Scientist: A lone tryptophan sits midway along the site, on a helical stretch of a DUF4164 family protein from Anaplasma phagocytophilum.

That target reads: MIYNNLCDGFLLGISLEMGEIEEYSESLRRSFDKLSGALAARFGISSQNSTNSQLSELLSKVDELSARNAELEQELLNLKATCDEWKVTCSELIAKLDASIEVIRPILELEKN

The starting 93-residue minibinder, our first reference, reads: SISIELLEELIEELEEALELFDSVGKKKSKKFKKEVKKLEKKLSKKGKKGKKKKKQVKEVKKEMAEPFKAFEAKRKEYLELLEELKQILKEKK

Here is the predicted structure of the unmutated complex.
């Protein structure tokens, strides 16, 4: 129950970060288009090729960062899975220790009387 | 009154069970700690951009604190009772 709520929050966190990267990519693309258009209008410039090359480099960096982010999100999912597995193991170990304690207590009470 | 032979066998079985519990618990705890440290190292390289993920790792570490504490407390209770059984055995001999 508790780990289900943590899992939901973890997945929501991953979704929000992917959305942020996409928003930055769109904003950056629009900014370069605006700058490229303004330069062409003012100077009648062949700098269009240089601006397109810069955009291509930036989009490649966004793709690289997006891939790195996806890898980190997978590692967080793996950590959560390990945490869930350990919680189950702790619960099972506590239950087994409780069962053993229930064997010990009557013996101790009998021997004290 | 329990016989010396049955008490000896019970204590041996309880000690063997405890060793198994410790082995499982230590192995799982080590795996968890290793994975946390690995991810924390990668996140320290991202600086400010890794802030949300660092917080998520911190929350997972915090969430595990109570299960660890509960297990250690129960283990301590078990050990105390086991030592009482051993004292009774010593007195019967």
């Amino acid at each position: 129950m508790i780990y289900n709520n943590l899992c939901d929050g973890f997945l929501l966190g991953i979704s929000l970060e992917m959305g942020e990267i996409e928003e930055y990519s769109e904003s950056l693309r629009r900014s370069f288009d605006k700058l490229s258009g303004a330069l062409a209008a003012r100077f009648g410039i062949s700098s269009q090729n240089s601006t397109n090359s810069q955009l291509s480099e930036l989009l490649s960096k966004v793709d690289e960062l997006s891939a790195r982010n996806a890898e980190l999100e997978q590692e967080l999912l793996n950590l959560k899975a390990t945490c869930d597995e350990w919680k189950v193991t702790c619960s099972e170990l506590i239950a087994k220790l409780d069962a053993s304690i229930e064997v010990i207590r009557p013996i101790l009470e009998l021997e004290k009387n | 009154s329990i016989s010396i032979e049955l008490l000896e066998e019970l204590i041996e079985e309880l000690e063997e069970a405890l060793e198994l519990f410790d082995s499982v618990g230590k192995k799982k705890s080590k795996k968890f700690k290793k994975e946390v440290k690995k991810l924390e190292k990668k996140l320290s390289k991202k600086g400010k951009k890794g802030k949300k993920k660092k917080k998520q790792v911190k929350e997972v570490k915090k969430e595990m604190a109570e299960p660890f504490k509960a297990f250690e407390a129960k283990r301590k209770e078990y050990l105390e009772l086991l030592e009482e059984l051993k004292q009774i055995l010593k007195e019967k001999k």

Colleague: All the structures and effects here come from computation, not from experiment.

Scientist: Binder I2 touches target I107 and E111, with a backbone hydrogen bond to the latter, and binder K46 touches target L72. Which way, if any, would I2D with K46A move predicted binding?

Colleague: It stays put, and so does the reference. D2 has no steady contact and A46 only grazes L72, while binder K53 gains a salt bridge to target E73. Neither original side chain seems essential.

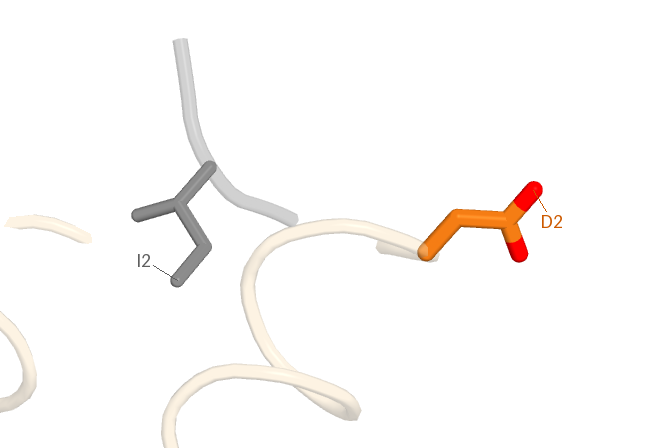
I2D, with the old binder overlaid on the new pose, the old side chain gray and the new orange; target residues, blue in close-ups, are too distant to appear. Each close-up shows one of several predicted models, with close polar atoms joined by dashes; a bond that most other predictions lack is treated as absent in the text.

Scientist: Binder L39 meets target E75 and L76, K42 meets target L72 and pairs with E75, and F68 rests on target W86. Does the L39K, K42Q, F68Y mutant lose affinity?

Colleague: No, predicted affinity is preserved, and the reference stands. Q42 hardly reaches E75, but K39 now forms a salt bridge there, which may compensate. Y68 keeps an aromatic ring against W86.

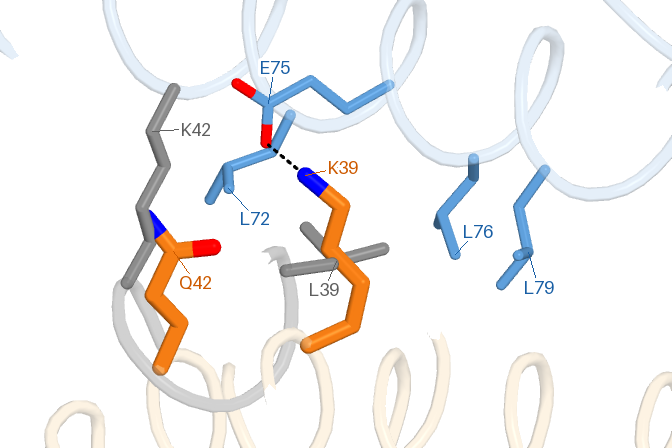
L39K and K42Q beside target L72, E75, L76 and L79.

Scientist: Binder G25 only brushes target W86 and L93. If G25H were made with L39A, shortening the leucine on target E75 and L76, would the binder be stronger or weaker?

Colleague: Neither; it is predicted to be comparable, so both mutations are dropped. H25 lies against W86 and L93, whereas A39 merely skims target L79. A gain and a loss may cancel.

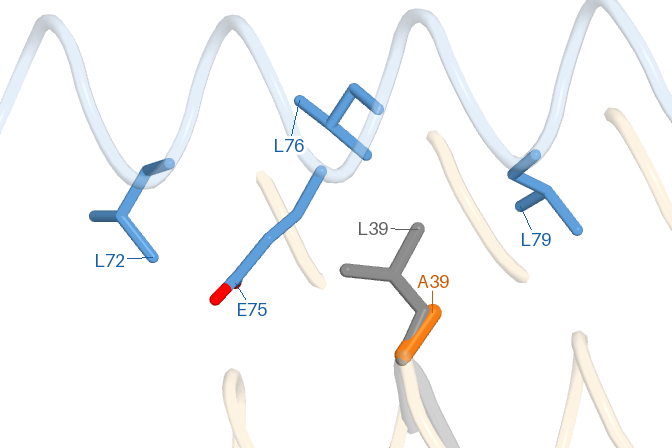
L39A beside target L72, E75, L76 and L79.

Scientist: Binder L10 grazes target V103 and I107. K74 lies along target L97 and I101 and pairs with D98, while L85 meets target I104, I107 and L108. Do L10R, K74L and L85M together hurt or help?

Colleague: They hurt predicted binding badly and are discarded. The mutant cannot be placed reliably on the target, so its contacts are unknown. Arginine may bring charge into a hydrophobic region, leucine cannot make the salt bridge, and methionine may fit less well, but no single mutation can be blamed.

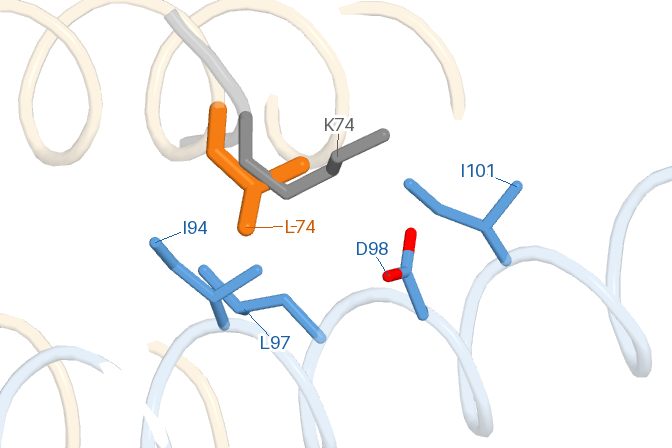
K74L, overlaid on the reference pose, with target I94, L97, D98 and I101.

Scientist: Binder Y78 contacts target L97, S100 and I101, and L81 contacts target I101, I104, R105 and L108. Is the Y78F, L81A mutant tighter or looser than the reference?

Colleague: Tighter, by prediction, and it becomes the reference. F78 keeps the tyrosine's partners and adds I104, the only one A81 retains. Losing the hydroxyl may suit this largely nonpolar patch, and the smaller neighbor may let the ring settle in, though the two effects are not separated.

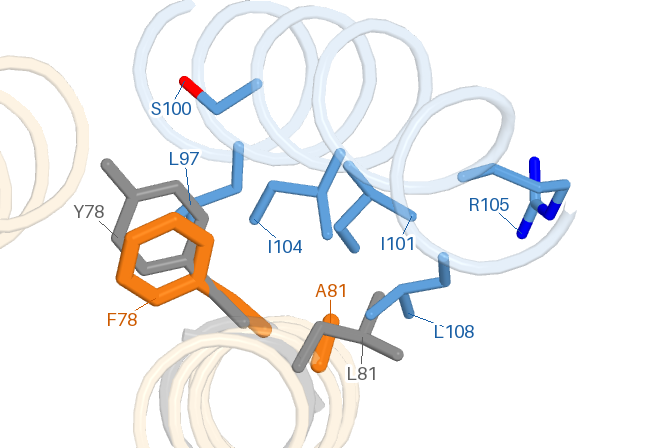
Y78F and L81A with target L97, S100, I101, I104, R105 and L108.

Scientist: Binder K46 touches target L72, A70 skims target I94, and E77 leans on target I101. Where would K46E, A70L and E77Q move binding?

Colleague: Nowhere appreciable in the predictions, so the reference holds. E46 still touches L72, L70 gets no real hold on I94, and Q77 only brushes I101. These positions seem peripheral.

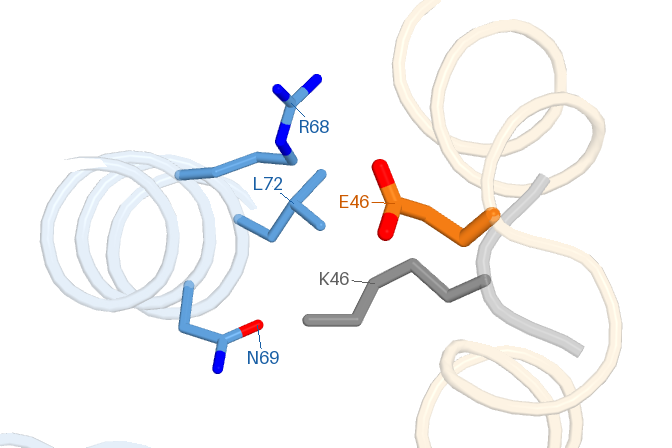
K46E near target R68, N69 and L72.

Scientist: K46R changes that same lysine on target L72, and E63A replaces a glutamate paired with target K87. Does this mutant lose affinity?

Colleague: No, computed affinity holds, and the reference is unchanged. R46 stays on L72, while A63 scarcely reaches target C83 and K87. That salt bridge appears dispensable, although binder F71 gains a contact with target I94 that could offset it.

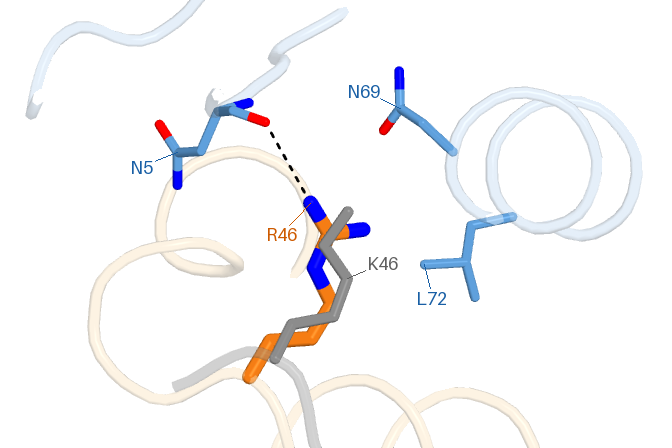
K46R near target N5, N69 and L72.

Scientist: Binder F78 covers target L97, S100, I101 and I104, while E84 touches target L108 and pairs with K112. Would F78Q with E84R make a stronger or weaker binder?

Colleague: A far weaker one in the predictions, so it is set aside. Q78 keeps only L97, and R84 touches L108 without the salt bridge. Binder I2 also loses its hold on target E111. A polar amide probably covers the hydrophobic patch poorly, but the charge reversal may contribute too.

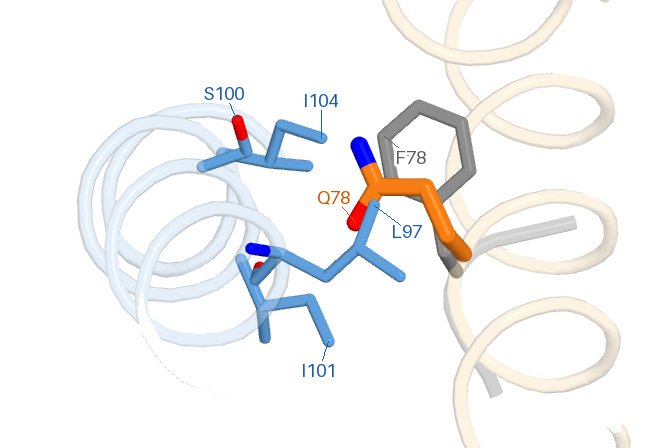
F78Q with target L97, S100, I101 and I104.

Scientist: Binder K53 hydrogen-bonds to target N69, touches L72 and pairs with E73, and Q56 rests on target L76. Is the K53Y, Q56W mutant tighter or looser?

Colleague: Neither; modelled affinity matches the reference, which stays. Y53 lies against L72 and L76, and W56 reaches target F10, while binder K42 and K46 lose L72. New aromatic contacts may just repay what is lost.

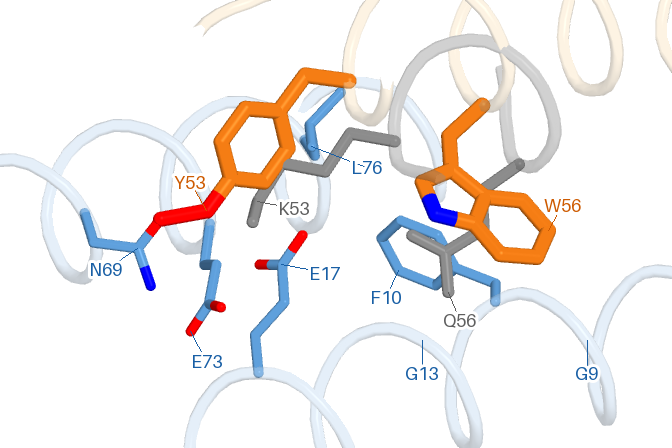
K53Y and Q56W with target residues including F10, N69, E73 and L76.

Scientist: Binder V60 sits against target L79 and C83, and E63 pairs with target K87. In what direction would V60T with E63D move binding?

Colleague: Predicted binding stays level, and neither is kept. Threonine, shaped much like valine, holds both contacts. The shorter D63 loses the salt bridge, again suggesting that it matters little.

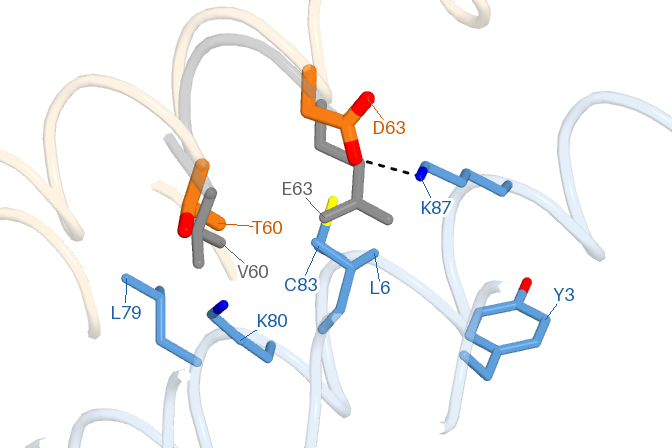
V60T and E63D with target residues including L79, K80, C83 and K87.

Scientist: Binder F21 contacts target L93, K96 and L97, G25 grazes target W86, and V36 touches target L79. Does the F21I, G25A, V36A mutant lose affinity?

Colleague: No, it gains predicted affinity and becomes the reference. I21 keeps L93 and L97, A25 nestles against W86, and A36 keeps L79. Binder V24 also gains target L93, and binder K28 regains target T89. Smaller side chains may let the helices sit closer, and alanine favors a helix more than glycine does, but the credit belongs to the set.

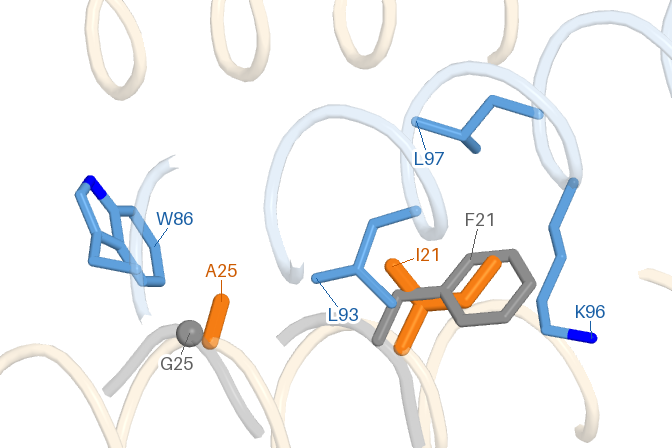
F21I and G25A with target W86, L93, K96 and L97.

Scientist: Binder M64 touches target W86 and makes a backbone hydrogen bond to it, and P67 meets target W86, K87 and C90. With M64A and P67A, is the binder stronger or weaker?

Colleague: Stronger, as modelled, and this is the new reference. A64 keeps the hydrogen bond, A67 keeps K87 and C90, and binder S29 now reaches W86. Replacing proline may regularize the second helix, and less bulk may accommodate the tryptophan better. Either or both could account for it.

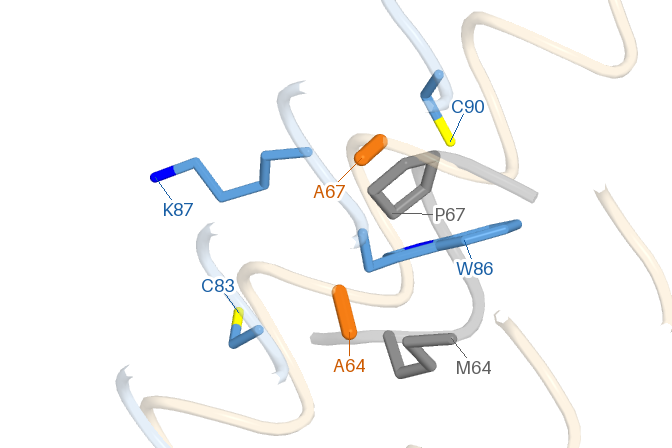
M64A and P67A with target C83, W86, K87 and C90.

Scientist: S29G removes that serine from beside target W86, and V60L enlarges a valine touching target L79, K80 and C83. Does the pair hurt or help?

Colleague: Neither, by prediction, so the reference remains. L60 keeps the same partners, G29 hardly meets W86, and binder A25 loses it. Binder L39 gains target L79, perhaps balancing that loss.

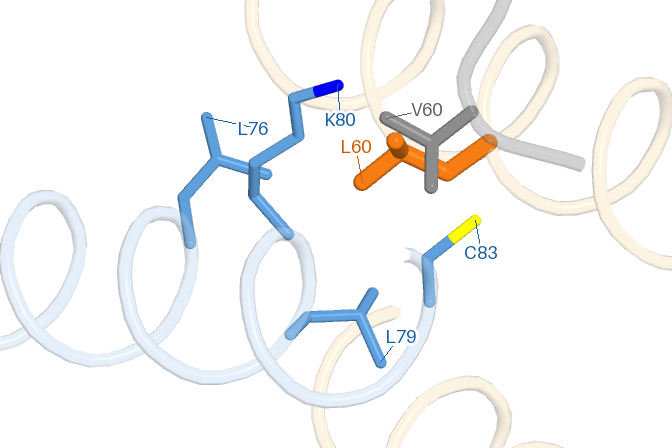
V60L with target L76, L79, K80 and C83.

Scientist: Binder K49 has no lasting target contact, while K53 engages target N69, L72 and E73. Is the K49A, K53L mutant tighter or looser?

Colleague: Neither; expected affinity is about equal, and it is not adopted. A49 remains out of contact, and L53 touches only E73. The hydrogen bond and salt bridge of K53 apparently add little, perhaps because water competes for them.

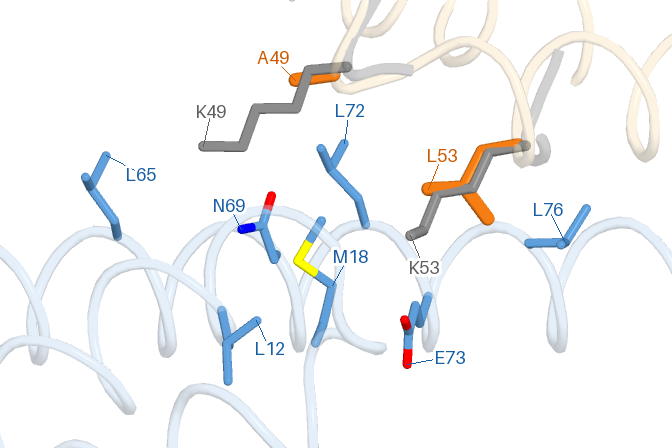
K53L and K49A with target residues including N69, L72, E73 and L76.

Scientist: Now K53L, replacing the same lysine, comes with F68G, which removes a ring resting on target W86. Which way does binding move?

Colleague: In neither direction, as computed, and the reference stays. L53 touches target L72 here, and G68 only skims target W86 and C90. The contacts do not explain why losing a whole ring is tolerated.

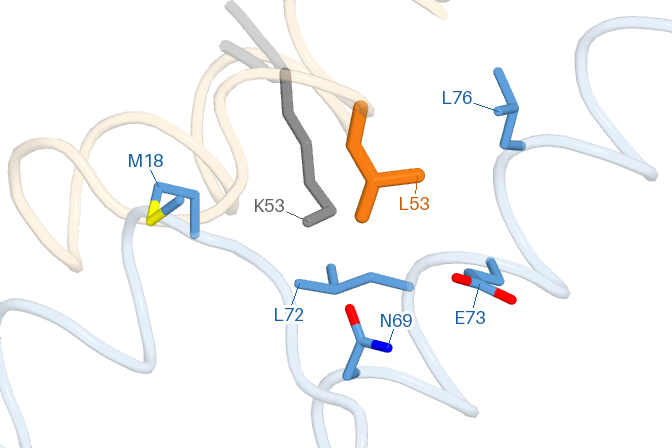
K53L near target M18, N69, L72, E73 and L76.

Scientist: And if F68G takes that ring off target W86 alongside K49A, at the lysine with no steady contact, is affinity lost?

Colleague: No, predicted affinity is preserved, leaving the reference in place. A49 stays clear of the target and G68 again grazes W86 and C90. Binder L39 gains target L79, while binder V24 loses target L93. Both F68G mutants suggest the ring is optional.

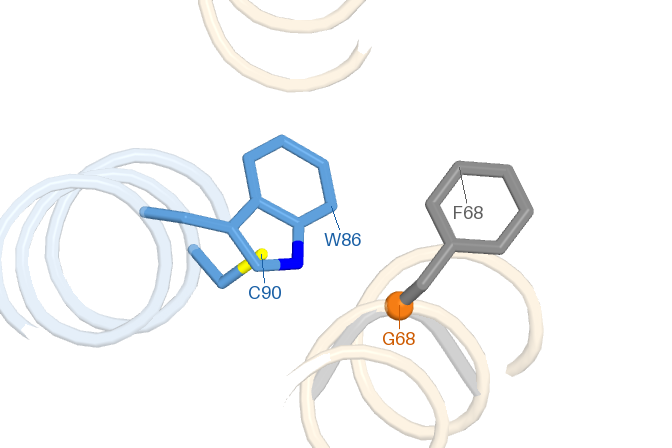
F68G with target W86 and C90.

Scientist: Which design is best overall?

Colleague: The one carrying F21I, G25A, V36A, M64A, P67A, Y78F and L81A. It is predicted to bind far better than the start, with a confidently modelled interface.

Its sequence is: SISIELLEELIEELEEALELIDSVAKKKSKKFKKEAKKLEKKLSKKGKKGKKKKKQVKEVKKEAAEAFKAFEAKRKEFLEALEELKQILKEKK

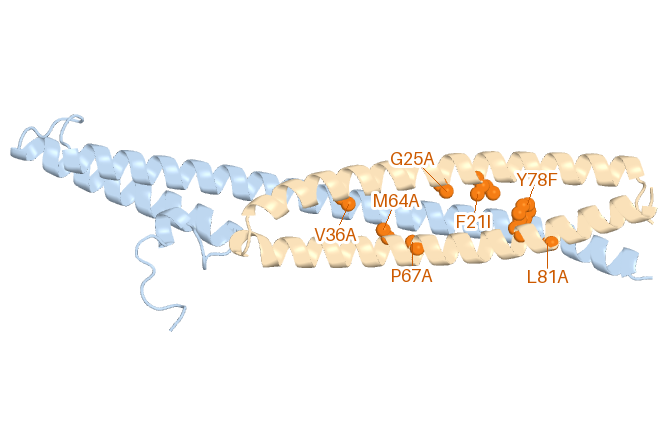
The final complex, with the target pale blue, the binder pale orange and side chains that differ from the start as orange spheres.

Scientist: So what does this target want from a binder?

Colleague: The predictions favor two helices laid along its hydrophobic stripe. Binder F78 covers target L97, S100, I101 and I104, with nonpolar I21 and F71 around target L93 and L97, and L10, L14 and L85 around target V103, I104 and I107. Binder F32 and V60 cover target L79 and C83, though F32, like F71 and L14, is never varied.

They also favor compact, helix-friendly residues: alanines at binder 25, 64 and 67 in the region of target W86, and at 81 beside the phenylalanine. These arrive in groups, so their individual worth is uncertain. The salt bridges from binder 53 and 63 look replaceable, and extra bulk at 53, 56, 60 or 70 brings no evident predicted gain.

Keep binder 10, 78 and 85 hydrophobic, and preserve K74, which pairs with target D98, along with E84. Avoid putting polar or charged side chains against the stripe from target L97 to I107 while removing a flanking salt bridge, the combination shared by both large predicted losses.